Student: The target is an acyl-CoA thioesterase from Nocardiaceae: MTMYPLARLPLDKYPCQRDLSLVFGDIDTVGHVNNVAIARLFEEARVHLYRMVDSYLSEKRPMRMVLAHVEIDYAAEVSYPGEVQLGIGVHEIGRTSVRQGAALFQGDRCVAVSRSVDVNTIEGQAGAAGLSEDYRLALHKCLLPQIQL

The starting design is a 93-residue minibinder: SNVPVPDLLTFFAYNAYMRALLEAAIREAQRAGRKRVVVSFFPDEDMMMLVVDFLEKDDAEGRARAAYIRSRFAAFKAAGGTDSQEFYRQLQQ

Predicted complex (target, then binder):
Amino acid sequence: MTMYPLARLPLDKYPCQRDLSLVFGDIDTVGHVNNVAIARLFEEARVHLYRMVDSYLSEKRPMRMVLAHVEIDYAAEVSYPGEVQLGIGVHEIGRTSVRQGAALFQGDRCVAVSRSVDVNTIEGQAGAAGLSEDYRLALHKCLLPQIQL
Amino acid sequence: SNVPVPDLLTFFAYNAYMRALLEAAIREAQRAGRKRVVVSFFPDEDMMMLVVDFLEKDDAEGRARAAYIRSRFAAFKAAGGTDSQEFYRQLQQ
């Protein structure tokens, strides 16, 4: 089942949320936050998600997520100065992979969405590694709600 | 982070390379007037097959991208190619 549409999911329905202040270095020559900077904000969202997931674990793990796929849809310009809000959650938990959905908001307006896939790896092992049961349970706490349209 | 230091150095190098590829794709899409960017990163066949699998289960765009990747890989192997970083790098766009 495809997680869609992320743009219609209000921020408060995302299991993980983060407020960020825009920095001047993210501004393009016409005064808008540039599209590369928006991608970096989505990276911050993924980092935040995994910090939240880690907070549900009783022991720290030597697991390493590797980004395998990313999609970004740019819906509107982001204005500077100001703050933005990121929403992110888990869409699907595979044997070795995690699919995420995220949205960037300015005010009440969704200005961009992103879908991504991370793959679990372990140092010294070739290829993808299976997710442990306790990690899978922690990821389940960050699942996106089912969107009905 | 729980990642050991030697593994962190390899991990940071991989992530920096991935960011460079993504940023280049974003800039190209912007120059072309596109508002949608799709990039896949697979350094080997195992990662490629994971990407293909989730794309096939996604939507029509994902299925088309998966079919494209499968076709390119089949042609590569039929031509006598071996798994190489160059092939996967070329295929990521």

Where do they meet?

Tutor: The binder's first strand pairs with the target strand running from Ala68 to Tyr74. Its first helix covers target Asn35, Val36, Val66, Leu67 and Val70, while its second reaches target His69, Arg99, Val117 and Val119. All structures and binding outcomes here are computed, not measured.

Student: The binder's strand residue Phe41 rests against target Leu67, Ala68 and Val70. How would you tag the F41V variant: better, worse or tie?

Tutor: A predicted tie, so the start stays. Val41 loses that packing but keeps the backbone hydrogen bond to target Ala68. New contacts from binder Phe11 and Asn15 may compensate.

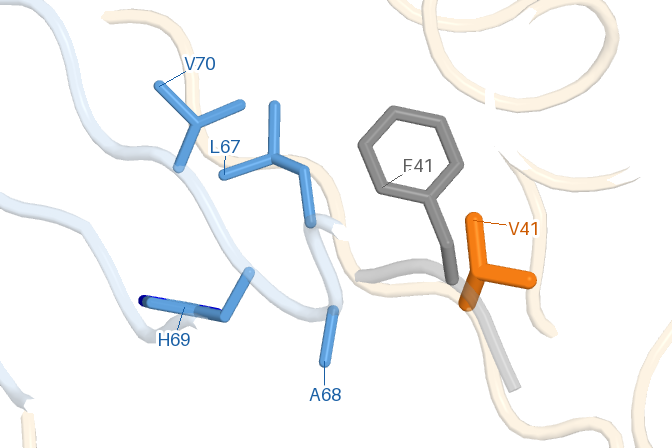
F41V beside target Leu67 through Val70, with the old side chain gray, the new one orange and target residues blue. Only one of the repeated predictions is pictured each time, with dashes for its possible hydrogen bonds; the text follows the consensus of the predictions, so the two can differ.

Student: Binder Leu9 sits in a loop without lasting target contact. Would L9S make binding worse or better?

Tutor: Worse, by prediction. Ser9 makes no steady contact either, yet packing on target Leu67, His69 and Val70 thins, suggesting an indirect effect.

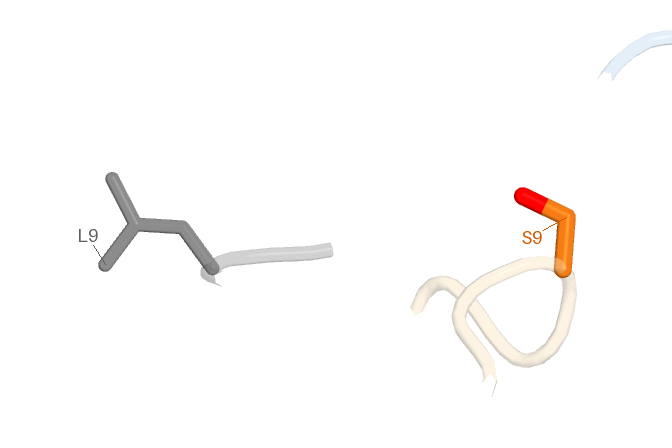
L9S, with the old binder overlaid on the new pose and no target residue near enough to draw.

Student: Binder Ser40, in the strand, hydrogen-bonds to target His69, and Phe54, in the second helix, lies against target His69, Arg99 and Val117. Does S40A with F54D leave binding intact?

Tutor: No, it severely impairs predicted binding. Both replacements only graze the target. Losing the hydrogen bond, the aromatic packing or both could be responsible.

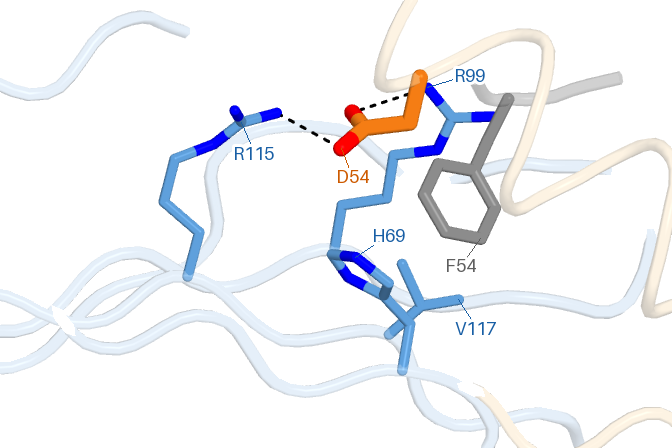
F54D among target His69, Arg99, Arg115 and Val117.

Student: Leu50, in the binder's second helix, contacts target Val119. Does L50D improve binding, or is it a liability?

Tutor: Neither; it is modelled as neutral. Asp50 hydrogen-bonds to target Thr96 and meets Ser97, perhaps offsetting the packing lost here and at binder Phe41.

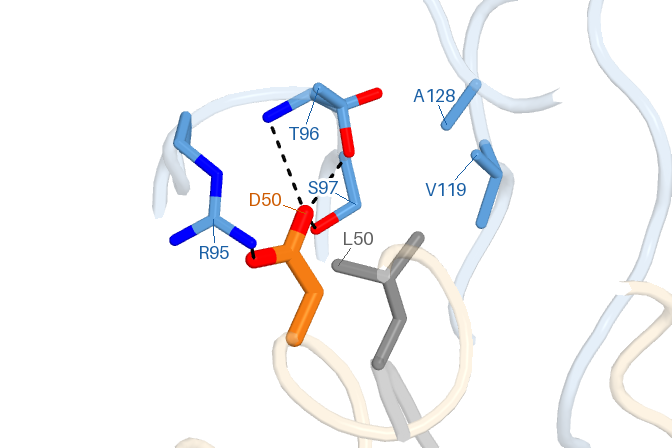
L50D near target Thr96, Ser97 and Val119.

Student: The binder's loop residue Asp58 forms salt bridges with target Arg99 and Arg115 but lies near Glu71. Is D58T better, worse or a tie?

Tutor: A computed tie. Thr58 just brushes target Met1, and binder Asp59 loses its bridge too. Less repulsion and a new bridge from binder Lys57 to target Glu92 may balance the losses.

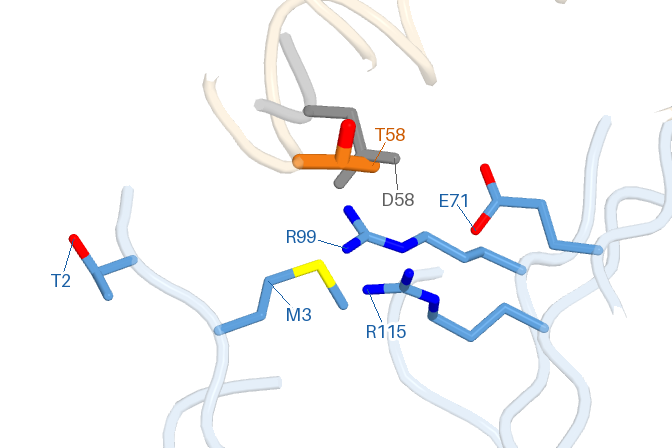
D58T with target Glu71, Arg99 and Arg115.

Student: In the binder's strand, Arg36 bridges to target Glu71 and Asp73, and Val37 pairs with the backbone of target Ile72. Would R36N with V37I help or hurt?

Tutor: Predicted binding is worse. Ile37 adds packing on target Ile72, but Asn36 makes little contact and the pose shifts. The lost salt bridges are a plausible cause, though neither mutation is tested alone.

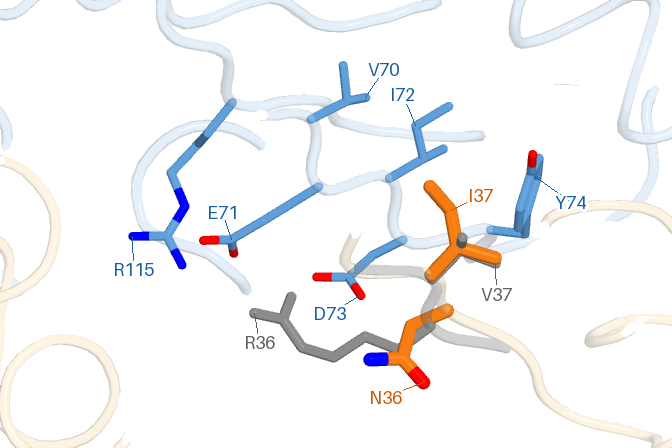
R36N and V37I along target Val70 through Tyr74.

Student: Gln30, in the binder's first helix, lightly touches target Asn35. Does binding survive Q30L?

Tutor: It is predicted to suffer badly, and the binder cannot be placed reliably. This position may need a polar side chain, but so faint a contact doesn't explain the large drop.

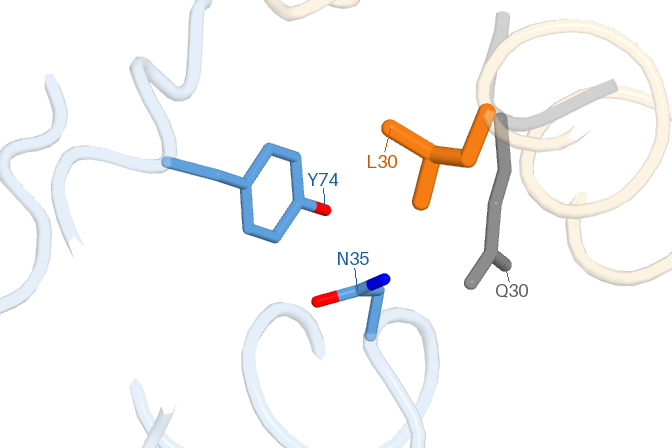
Q30L near target Asn35 and Tyr74.

Student: The binder's loop residue Lys35 shares a backbone hydrogen bond with target Tyr74. Is K35Y an improvement or a liability?

Tutor: A large predicted liability. That bond persists, but the binder shifts, losing contacts with target His69, Val70 and Arg115. Tyrosine seems to disturb the fit while adding no packing.

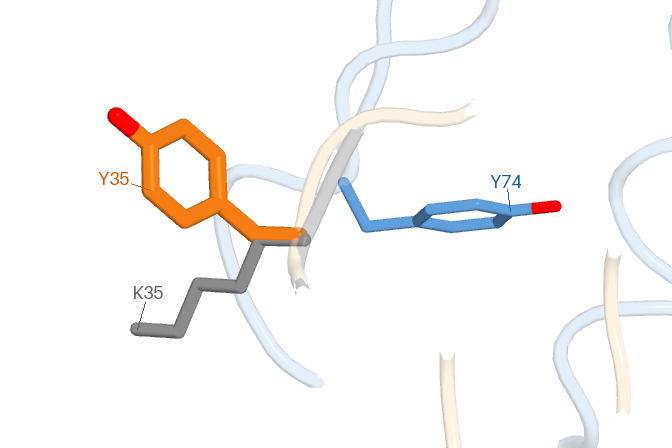
K35Y beside target Tyr74.

Student: Still on the starting binder, Leu9 has no steady partner, and Asp58 lies by target Glu71, Arg99 and Arg115. How would you tag L9S with D58S?

Tutor: Better in the predictions, making it the best design so far. Ser9 stays free and Ser58 skims target Arg115. The pose moves: binder Asn15 hydrogen-bonds to the backbone of target Met65 and Leu67, while binder Phe41 loses its packing. Since L9S alone is worse and D58T ties, the gain may depend on serine at 58 or on the combination.

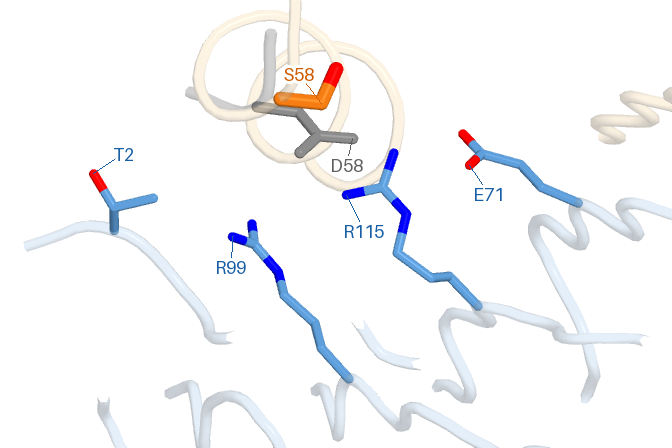
D58S with target Glu71, Arg99 and Arg115.

Student: With both serines carried forward, binder Lys35 still pairs with target Tyr74. Would K35W be worse or better?

Tutor: Neither, as modelled, so lysine stays. Trp35 keeps the backbone bond and leans on target Met1, Met3 and Asp73. That packing might be why it is tolerated where tyrosine is not, but the parent design also differs.

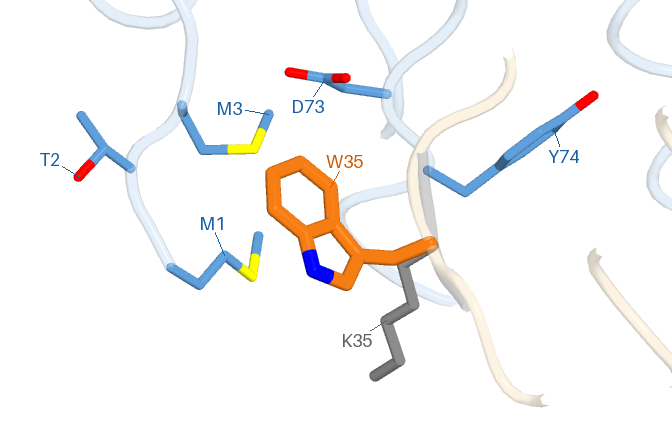
K35W near target Met1, Met3, Asp73 and Tyr74.

Student: Binder Thr10, in a loop, grazes target Glu123, and Leu22, in the first helix, rests on target Val70. Does T10R with L22N leave binding intact?

Tutor: Yes, predicted binding is essentially untouched. Arg10 forms a salt bridge with target Glu123, while Asn22 hardly reaches target Leu67 and Val70. A gain and a loss may cancel.

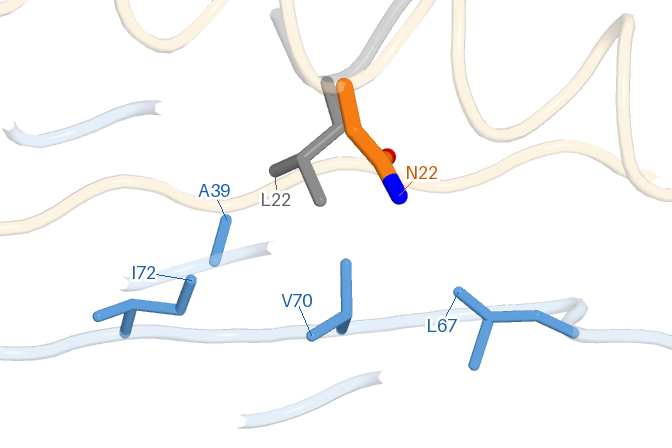
L22N facing target Ala39, Leu67, Val70 and Ile72.

Student: In that same helix, Ile26 contacts target Asn35 and Val36, and Arg27 also meets that valine. Does I26V with R27E improve binding, or is it a liability?

Tutor: Neither; the pair is computed to be neutral. Both replacements keep those contacts, suggesting that this patch tolerates some change in size and charge.

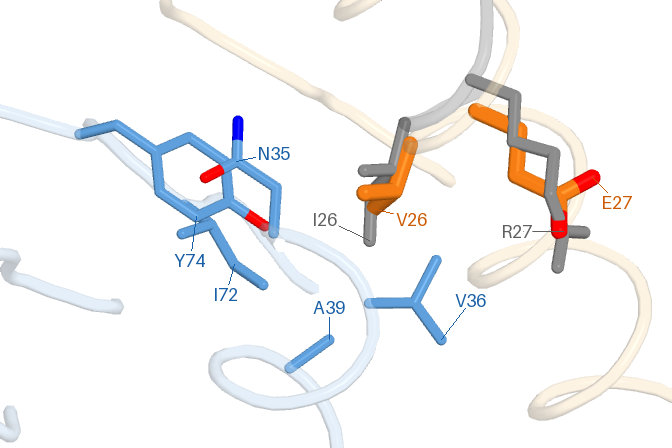
I26V and R27E near target Asn35, Val36 and Ala39.

Student: In the best design so far, binder Phe41 makes only its backbone bond to target Ala68. What tag does F41V get here?

Tutor: Better, by prediction, and it is carried forward. Val41 keeps that bond. Binder Asn15 loses its contacts, but Phe11, Tyr14 and Met18 gain contacts with target Val66, Leu67 and Ala68, respectively. With the ring no longer packed against the target, a smaller, strand-favoring valine may let the first helix settle. In the starting design, the same mutation has packing to lose.

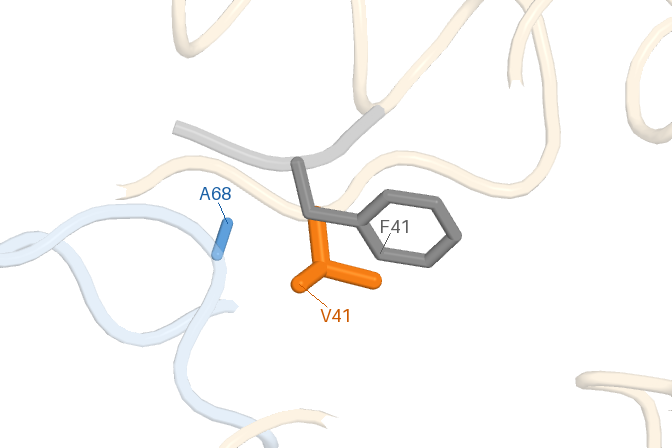
F41V beside target Ala68.

Student: The binder's loop residue Asp44 hydrogen-bonds to the backbone of target Gly127, while Ser84, in its fourth helix, has no stable contact. Would D44S with S84F be worse or better?

Tutor: Neither, in the predictions. Ser44 bonds to the backbone of target Ala126 instead, probably an even trade, and Phe84 finds no steady partner.

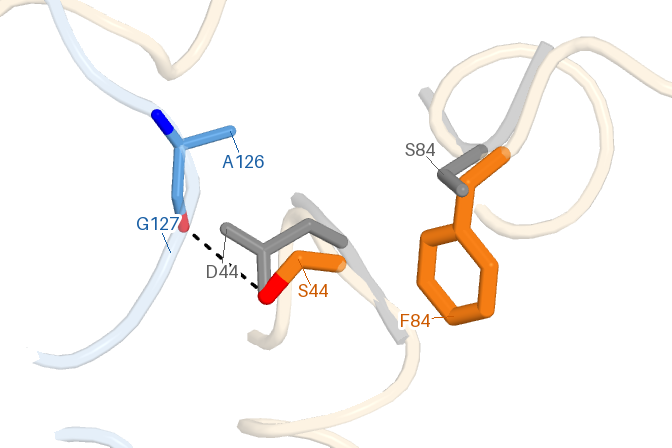
D44S and S84F, with target Ala126 and Gly127.

Student: Arg19, in the binder's first helix, forms a salt bridge with target Glu43. Does R19E leave binding intact?

Tutor: Yes, modelled binding hardly changes. Glu19 has no lasting contact, so the bridge appears dispensable.

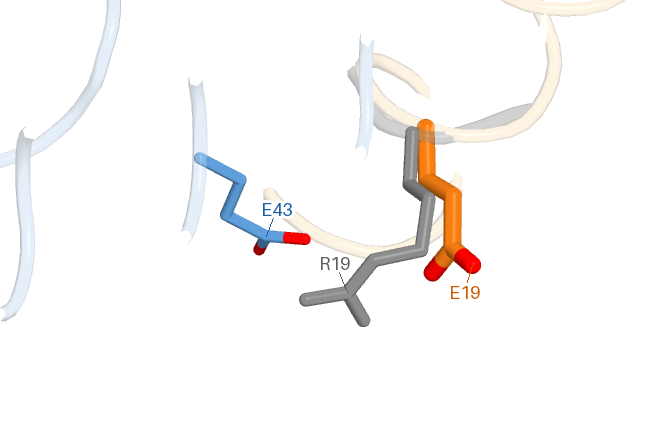
R19E near target Glu43.

Student: Which design is best overall?

Tutor: The one carrying L9S, F41V and D58S, predicted to bind far better than the start, with a confidently modelled interface: SNVPVPDLSTFFAYNAYMRALLEAAIREAQRAGRKRVVVSVFPDEDMMMLVVDFLEKSDAEGRARAAYIRSRFAAFKAAGGTDSQEFYRQLQQ

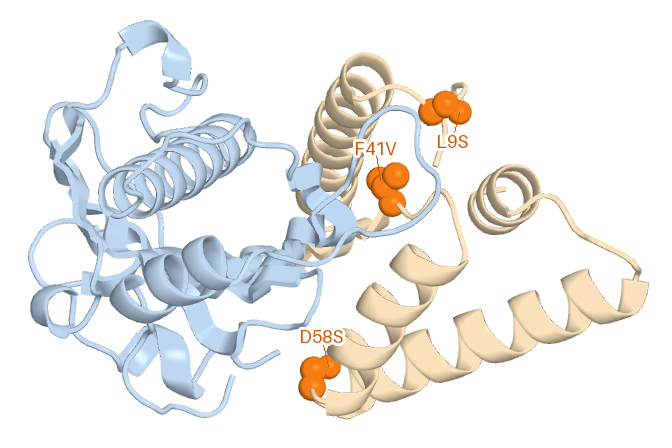
The final complex, with the target pale blue, the binder pale orange and side chains differing from the start as orange spheres.

Student: What does this target want from a binder?

Tutor: The predictions favor backbone pairing from binder positions 35, 37, 39 and 41 to target Tyr74, Ile72, Val70 and Ala68. Hydrophobic side chains flank that strand: binder Phe11, Tyr14, Met18 and Leu22 in one helix, and Met47, Val51 and Phe54 in the other. They also favor compact valine at 41 once serines occupy 9 and 58 together.

On the evidence of paired mutations, they favor keeping the binder's positive Arg36 by target Glu71 and Asp73, and its hydrogen-bonding Ser40 and aromatic Phe54 by target His69. Charge changes at binder positions 19, 27 and 50 appear tolerated. Judging from the starting design, the mutations to avoid are Q30L, K35Y, S40A with F54D, R36N with V37I, and L9S on its own.